# Tuning a nanobody against an S4 domain protein

A tryptophan on a helix is the landmark of this site, with a strand and a lysine-bearing loop close by. The target is an S4 domain protein from Veillonellaceae, and the binder is a nanobody.

Target: MKDIVIKTEKIQLDQFLKWADIVESGGQAGFLIADKKVIVNGEICTVKRKQLVTGDVIIIKDNGKYRLVGAK

Starting nanobody: QVQLQESGGGLVQAGGSLRLSCAASGRIPSDYDIGWFRQAPGKEREFVATVEWSGGSTVYADFVKGRFTLSRDNAKNMVYLQMNSLKPEDTAVYYCGALKSERIVITERSYDYWGQGTQVTVSS

The predicted pose of the binder on its target:
């Protein structure tokens, strides 16, 4: 599991996928999410704008497992 | 194009202090952050701290908060990392890097520019 630092308190799922370089574009993020490849805190997430916070665990099928951490 | 050069590394005993410097050899754009990653042998690079070049806002990794202080000197094109209460686990190559301030997720892939690194060794 990889810790990923975010500068903000919250980040949308599609923004996270793009800014973490998991996908190259918002379109690719949307496709990945709609294809049920993304698990947030143990549940499949199909909500593109799902608000993620520090402590959240994101699993992307065939890619990896990530935990959001804050920076103070 | 910006080039970054680290200095100030060395050997220090546990509990000691070091001040790392990052010199930029060009004008740093106002929409950039300058900061530090470190890499211990056999480990991935990990985020340490960044400072927004124009506004001076700082971000620290949780594990170094309270021991390390990041500062900048815009007139000298310098960023400093004051490292106090050093531990053997702080032993690593410390890299200075620059990334656009708009990057809200900080990974080693977020950086457009890197220096060559400076070795910090903390003995017990």
């Amino acid at each position: 599991m990889k810790d990923i630092v975010i500068k903000t308190e919250k980040i949308q799922l599609d923004q996270f996928l793009k800014w973490a370089d998991i996908v190259e574009s918002g379109g690719q993020a949307g496709f990945l999410i709609a294809d049920k490849k993304v698990i947030v805190n143990g549940e499949i997430c199909t909500v593109k704008r799902k608000q993620l916070v520090t402590g959240d665990v994101i699993i992307i099928k065939d890619n990896g497992k990530y935990r959001l951490v804050g920076a103070k | 194009q910006v080039q970054l050069q680290e200095s100030g590394g060395g050997l220090v005993q546990a509990g000691g202090s070091l001040r790392l410097s990052c010199a930029a050899s060009g004008r740093i754009p106002s929409d950039y952050d300058i900061g530090w990653f470190r890499q211990a042998p056999g480990k991935e690079r990990e985020f340490v701290a960044t400072v927004e070049w124009s506004g001076g806002s700082t971000v620290y990794a949780d594990f170094v908060k309270g021991r390390f202080t990041l500062s900048r000197d815009n007139a000298k094109n310098m960023v400093y990392l004051q490292m106090n209460s050093l531990k053997p686990e702080d032993t690593a190559v410390y890299y200075c890097g620059a990334l656009k301030s708009e990057r809200i997720v900080i990974t080693e892939r977020s950086y457009d520019y890197w220096g060559q690194g400076t070795q910090v060794t903390v003995s017990s």

Nanobody positions are numbered straight along the chain, without an antibody scheme, and every mutation is in the nanobody. All structures and outcomes here are computed predictions, and none has been measured. Each variant is built on the running best, initially the starting design.

## Variant 1

We begin with I to F at position 106 in CDR3. The isoleucine pairs its backbone with target V5 and rests against V5 and K7. The predicted grip loosens. No reliable complex emerges, but a ring may be too bulky beside the paired backbones.

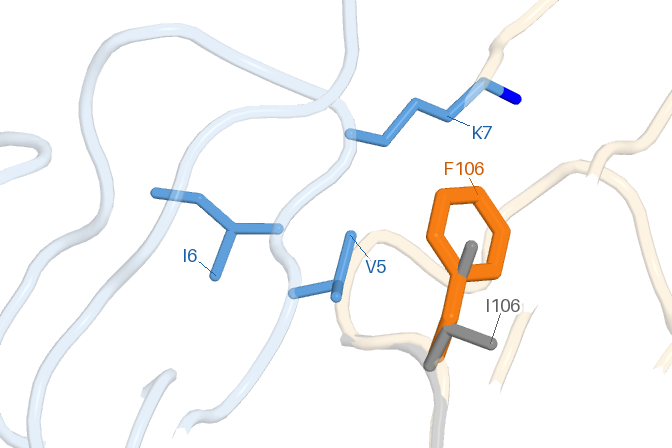
I to F at position 106, with the old side chain gray, the new one orange, and target V5, I6 and K7 blue. In every panel, a dashed line is a polar contact in that particular model; the text follows the consensus of the predictions, so the two can differ.

## Variant 2

Next, R to N at position 103 accompanies I to T at position 106, the contact with target V5 and K7. In CDR3, R103 hydrogen-bonds to target K7 and W19, leans on W19 and forms a salt bridge with D21. Together the mutations decrease predicted affinity. The binder's placement is uncertain, and neither can be blamed alone.

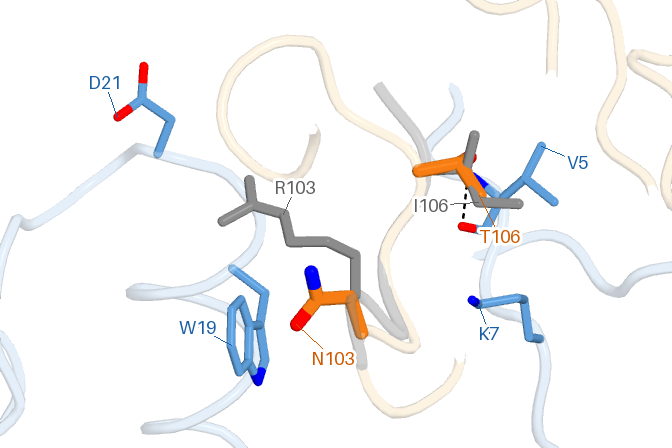
R to N at position 103 and I to T at position 106, with target V5, K7, W19 and D21.

## Variant 3

L to R at position 99 replaces a CDR3 residue with no consistent target contact. Think of it as neutral for predicted binding, so it is not kept. The arginine lies near target K7, another positive charge. Binder E52 gains a salt bridge to K7 and binder V105 meets target I4, while R103 loses its backbone bond to K7. These shifts may cancel.

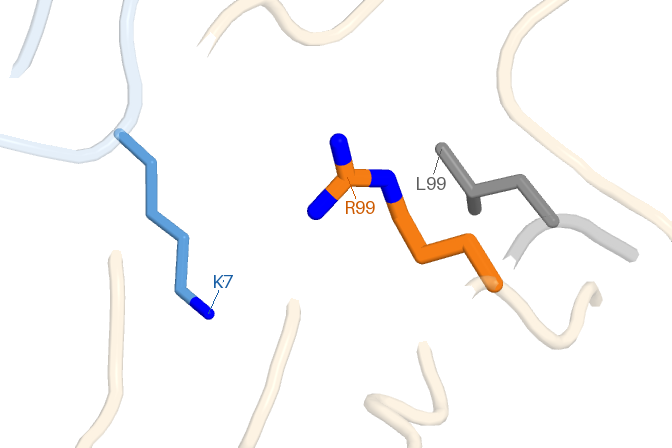
L to R at position 99, with target K7.

## Variant 4

I to Y at position 104 changes a CDR3 residue whose backbone hydrogen-bonds to that of target K7. The variant is predicted to underperform the running best. Without a dependable structure, I can only suspect that tyrosine crowds the target's loop.

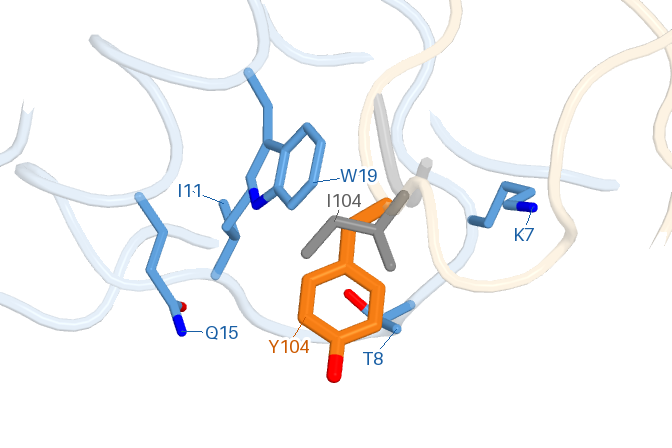
I to Y at position 104, with target K7, T8, I11, Q15 and W19.

## Variant 5

The binder is altered by I to P at position 106, where its backbone pairs with target V5. Its modelled grip weakens. The new contacts are unresolved, though proline lacks an amide hydrogen and could well disrupt that pairing.

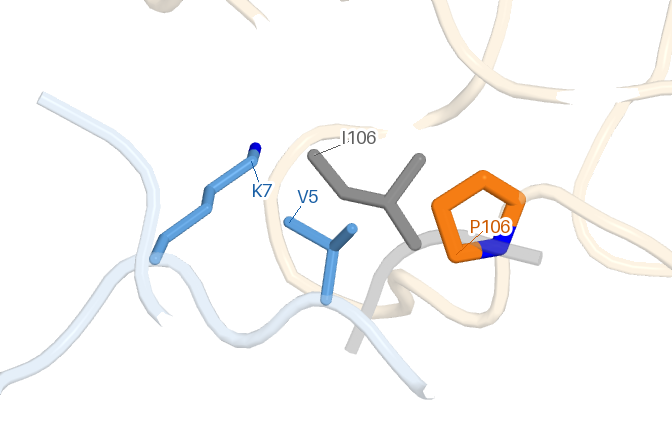
I to P at position 106, overlaid on the earlier design's pose, with target V5 and K7.

## Variant 6

Now L to R at position 99 joins R to N at position 103. The leucine has no steady partner, while the old arginine engages target K7, W19 and D21. The pair increases predicted affinity and becomes the running best.

N103 still lies against W19, and R99 sits near K7. Binder E52 gains a salt bridge to K7, and framework Y60 meets target K72, adding a backbone hydrogen bond. Since R99 alone is neutral, the gain seems to need N103, perhaps because a shorter side chain lets the binder settle differently. Whether it also needs R99 is untested.

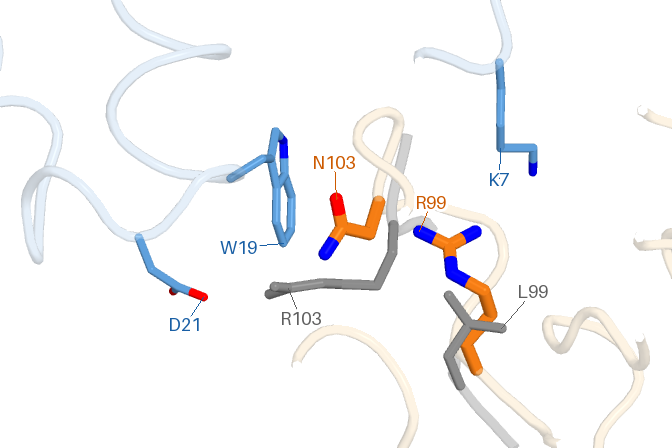
L to R at position 99 and R to N at position 103, with target K7, W19 and D21.

## Variant 7

Here I to T at position 104 comes with I to F at position 106. Both isoleucines make backbone bonds to the target, the first now touching its I6, T8 and I11, the second its V5 and K7. Think of this as a large downgrade to predicted binding. No trustworthy arrangement results. F106 is already unfavorable alone in the starting design, so threonine's share is unclear.

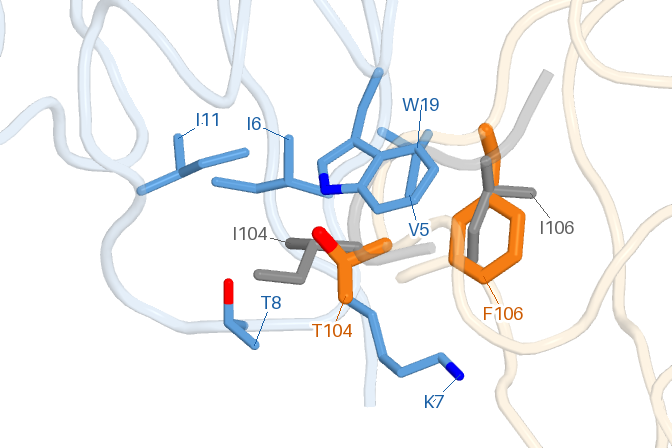
I to T at position 104 and I to F at position 106, with target V5, I6, K7, T8, I11 and W19.

## Variant 8

D to A at position 33 removes a CDR1 carboxylate that forms a salt bridge with target K7. In the prediction, this variant falls far below the running best. It cannot be placed with confidence, which suggests that the charge pair anchors the interface.

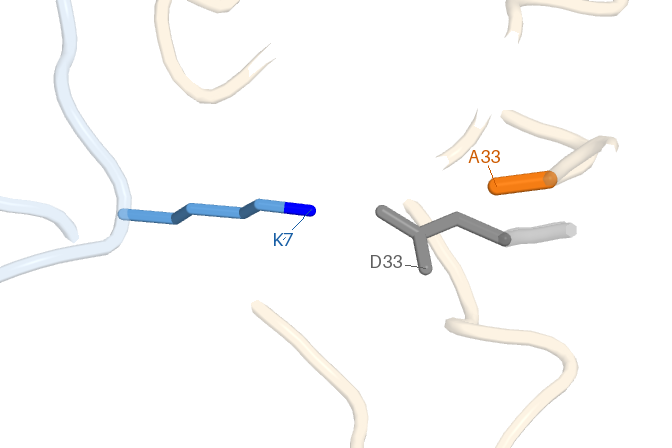
D to A at position 33, with target K7.

## Variant 9

CDR3 takes S to D at position 101 and E to I at position 102. The serine's backbone hydrogen-bonds to target K7, and the glutamate lies against target W19. The computed grip loosens sharply. With the geometry in doubt, either mutation could be responsible.

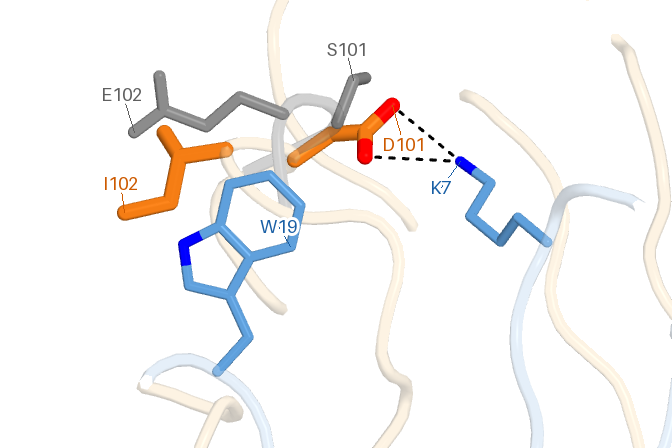
S to D at position 101 and E to I at position 102, with target K7 and W19.

## Variant 10

N to T at position 103 exchanges the residue resting on target W19 for another small polar one. Predicted affinity drops steeply. There are no reliable contacts to read, but threonine's branching next to the backbone may disfavor the shape CDR3 needs.

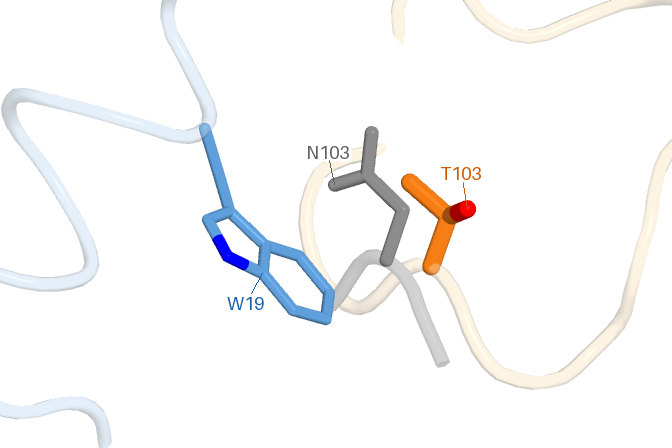
N to T at position 103, with target W19.

## Variant 11

I to P at position 104 replaces the residue that touches target I6, T8 and I11 and shares a backbone bond with K7. This is a large upgrade to predicted binding, and it becomes the running best.

Proline keeps the K7 bond, which its carbonyl can still accept, and now nestles against target I11 and W19. Binder Y60 stops leaning on target K72. The ring probably holds CDR3 in a suitable bend while offering a compact nonpolar surface.

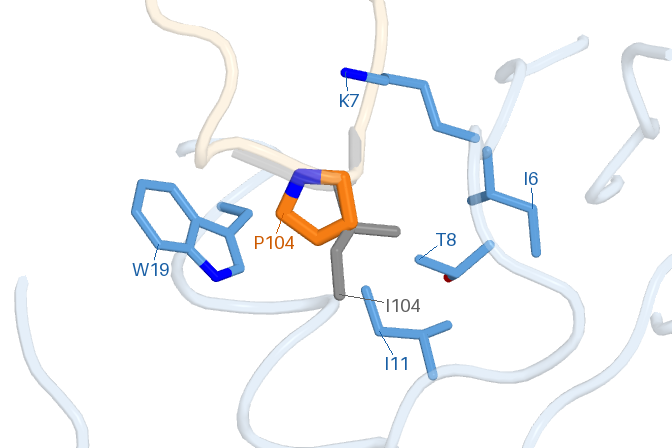
I to P at position 104, with target I6, K7, T8, I11 and W19.

## Variant 12

N to Y at position 103 puts an aromatic ring where asparagine meets target W19. The variant is predicted to trail the running best by a wide margin. Tyrosine still touches W19, but binder E102 no longer does. Binder Y60 loses its backbone bond to target K72, and binder D62 approaches the like-charged target D3. The extra bulk may shift the whole nanobody.

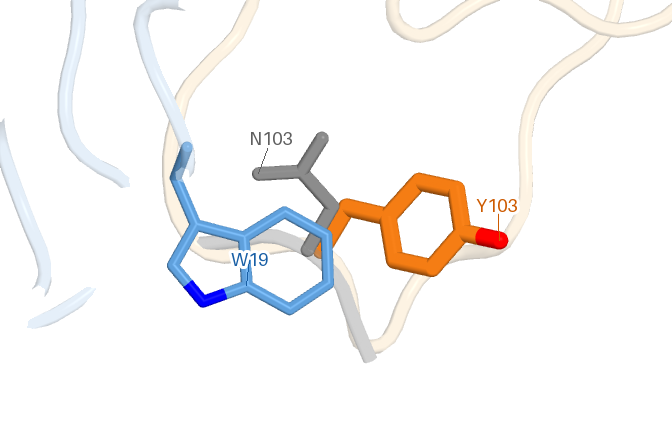
N to Y at position 103, with target W19.

## Variant 13

R to D at position 99 reverses the positive charge beside target K7. The predicted grip becomes much looser. Aspartate does form a salt bridge with K7, and the backbones of binder K100 and N103 gain bonds to that lysine. However, binder S101 loses its bond to K7, and framework F47 and Y60 lose their holds on target V5 and K72. My reading is that the new attraction rearranges CDR3 at the expense of the wider interface.

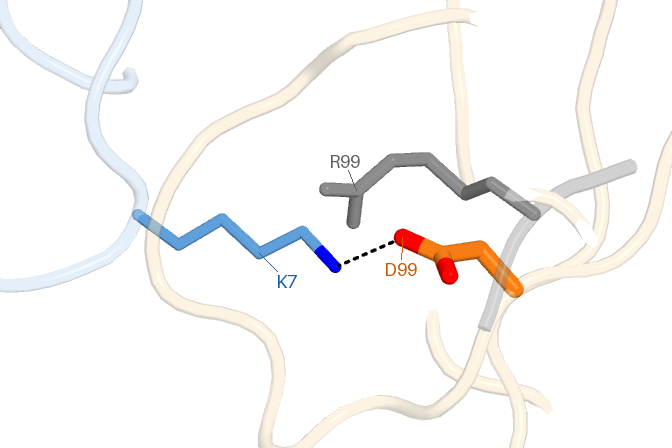
R to D at position 99, with target K7.

## Variant 14

V to L at position 59 in CDR2 is paired with V to S at position 105 in CDR3. The first valine touches target A71, and the second covers W19 and A20 on the target's helix. Computed affinity decreases greatly, and no convincing complex remains. Losing nonpolar cover on the helix is a plausible cause, but neither mutation is tested alone.

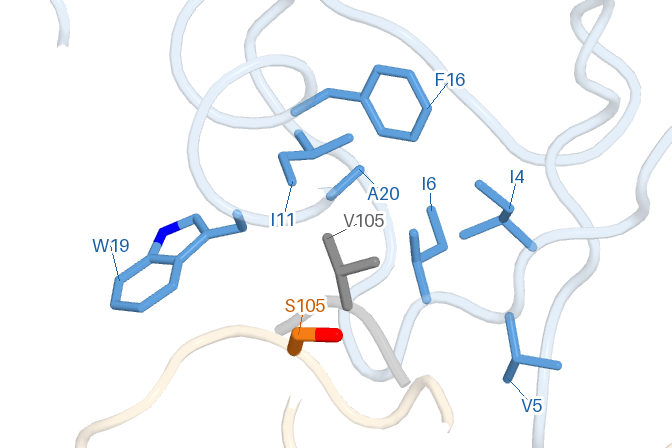
V to S at position 105, overlaid on the earlier design's pose, with target residues including I4, F16, W19 and A20.

## Variant 15

I to V at position 106 trims one carbon from the side chain lying against target V5 and K7. Count it as a downgrade to predicted binding. Valine keeps the same neighbors and backbone bond, so the contacts do not explain the loss. Isoleucine may simply fill the space better.

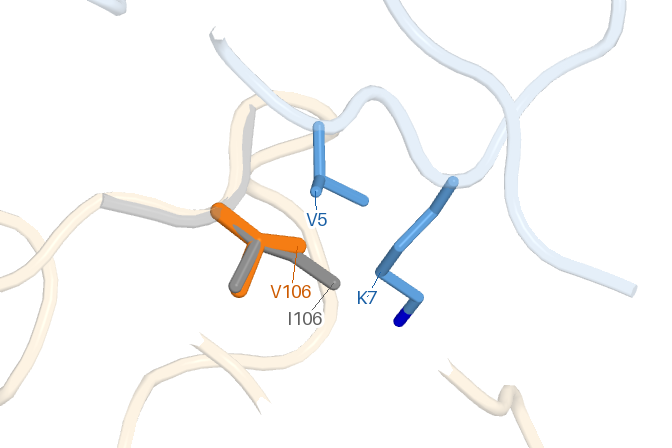
I to V at position 106, with target V5 and K7.

## Variant 16

R to L at position 99 removes the charge near target K7, while P to S at position 104 removes the ring against target I11 and W19. The modelled binder greatly underperforms the running best. Its position is poorly defined. A more flexible CDR3 could explain that, although the two effects cannot be separated.

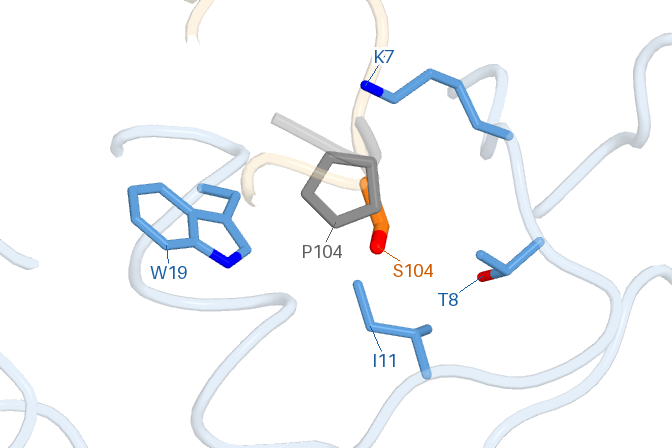
P to S at position 104, with target K7, T8, I11 and W19.

## Variant 17

V to G at position 59 deletes the CDR2 side chain that touches target A71. The predicted grip tightens, making this the running best. Glycine only grazes target A71 and K72, but framework F47 now reaches A71. Removing the valine probably lets the end of the target chain settle against the framework.

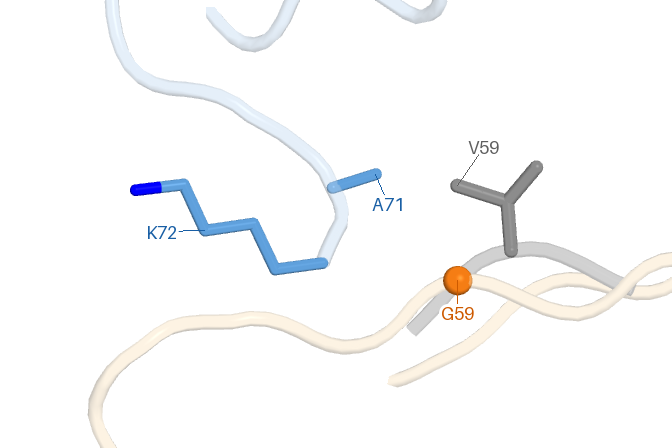
V to G at position 59, with target A71 and K72.

## Variant 18

R to P at position 109 replaces a CDR3 arginine that forms a salt bridge with target D21. Predicted affinity is essentially unaltered, and the running best keeps its arginine. Proline hardly reaches D21, so the bridge may contribute little, or a stiffer loop may offset its loss.

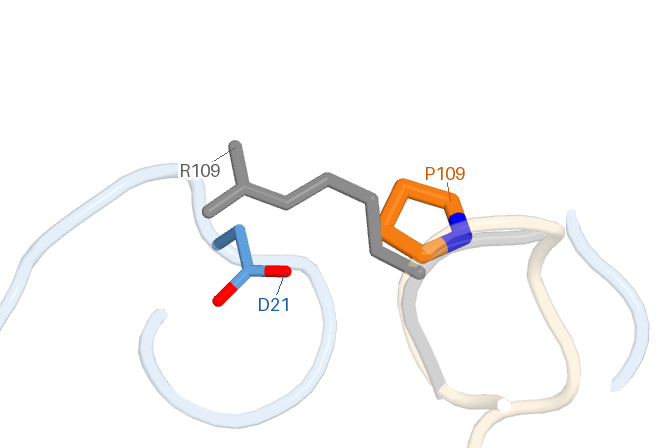
R to P at position 109, with target D21.

## What this target wants

The best design overall is variant 17, predicted to bind far better than the start, with a confidently modelled interface. It carries V to G at position 59, L to R at position 99, R to N at position 103 and I to P at position 104.

Final nanobody: QVQLQESGGGLVQAGGSLRLSCAASGRIPSDYDIGWFRQAPGKEREFVATVEWSGGSTGYADFVKGRFTLSRDNAKNMVYLQMNSLKPEDTAVYYCGARKSENPVITERSYDYWGQGTQVTVSS

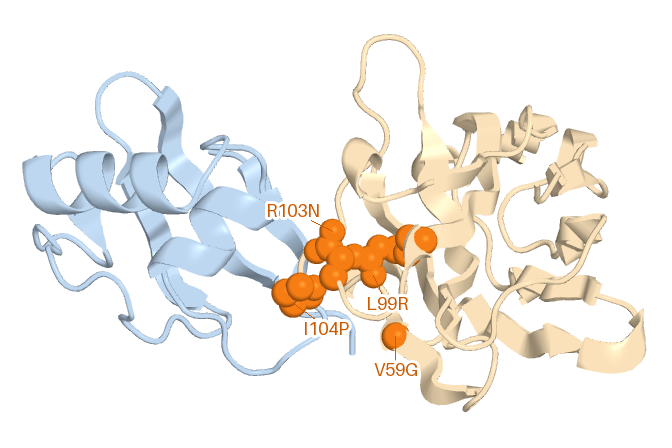
The whole final complex, with the target pale blue, the binder pale orange and side chains that differ from the start as orange spheres.

The predictions favor a binder that surrounds target K7, with carboxylates at positions 33 and 52 and backbone hydrogen bonds from 101 and 104. Along CDR3 they favor compact residues against target W19: asparagine at 103, proline at 104 and probably a nonpolar side chain such as valine at 105. Isoleucine is the preferred residue among those tried at 106, where the backbone pairs with target V5. Glycine at 59 appears to leave room for framework F47 and Y60 to meet target A71 and K72, while the salt bridge from 109 looks dispensable.

They disfavor removing the acid at 33, placing aromatic rings at 103, 104 or 106, putting threonine at 103, and using valine or proline at 106. They also disfavor aspartate at 99, where an extra salt bridge to target K7 comes with lost contacts elsewhere.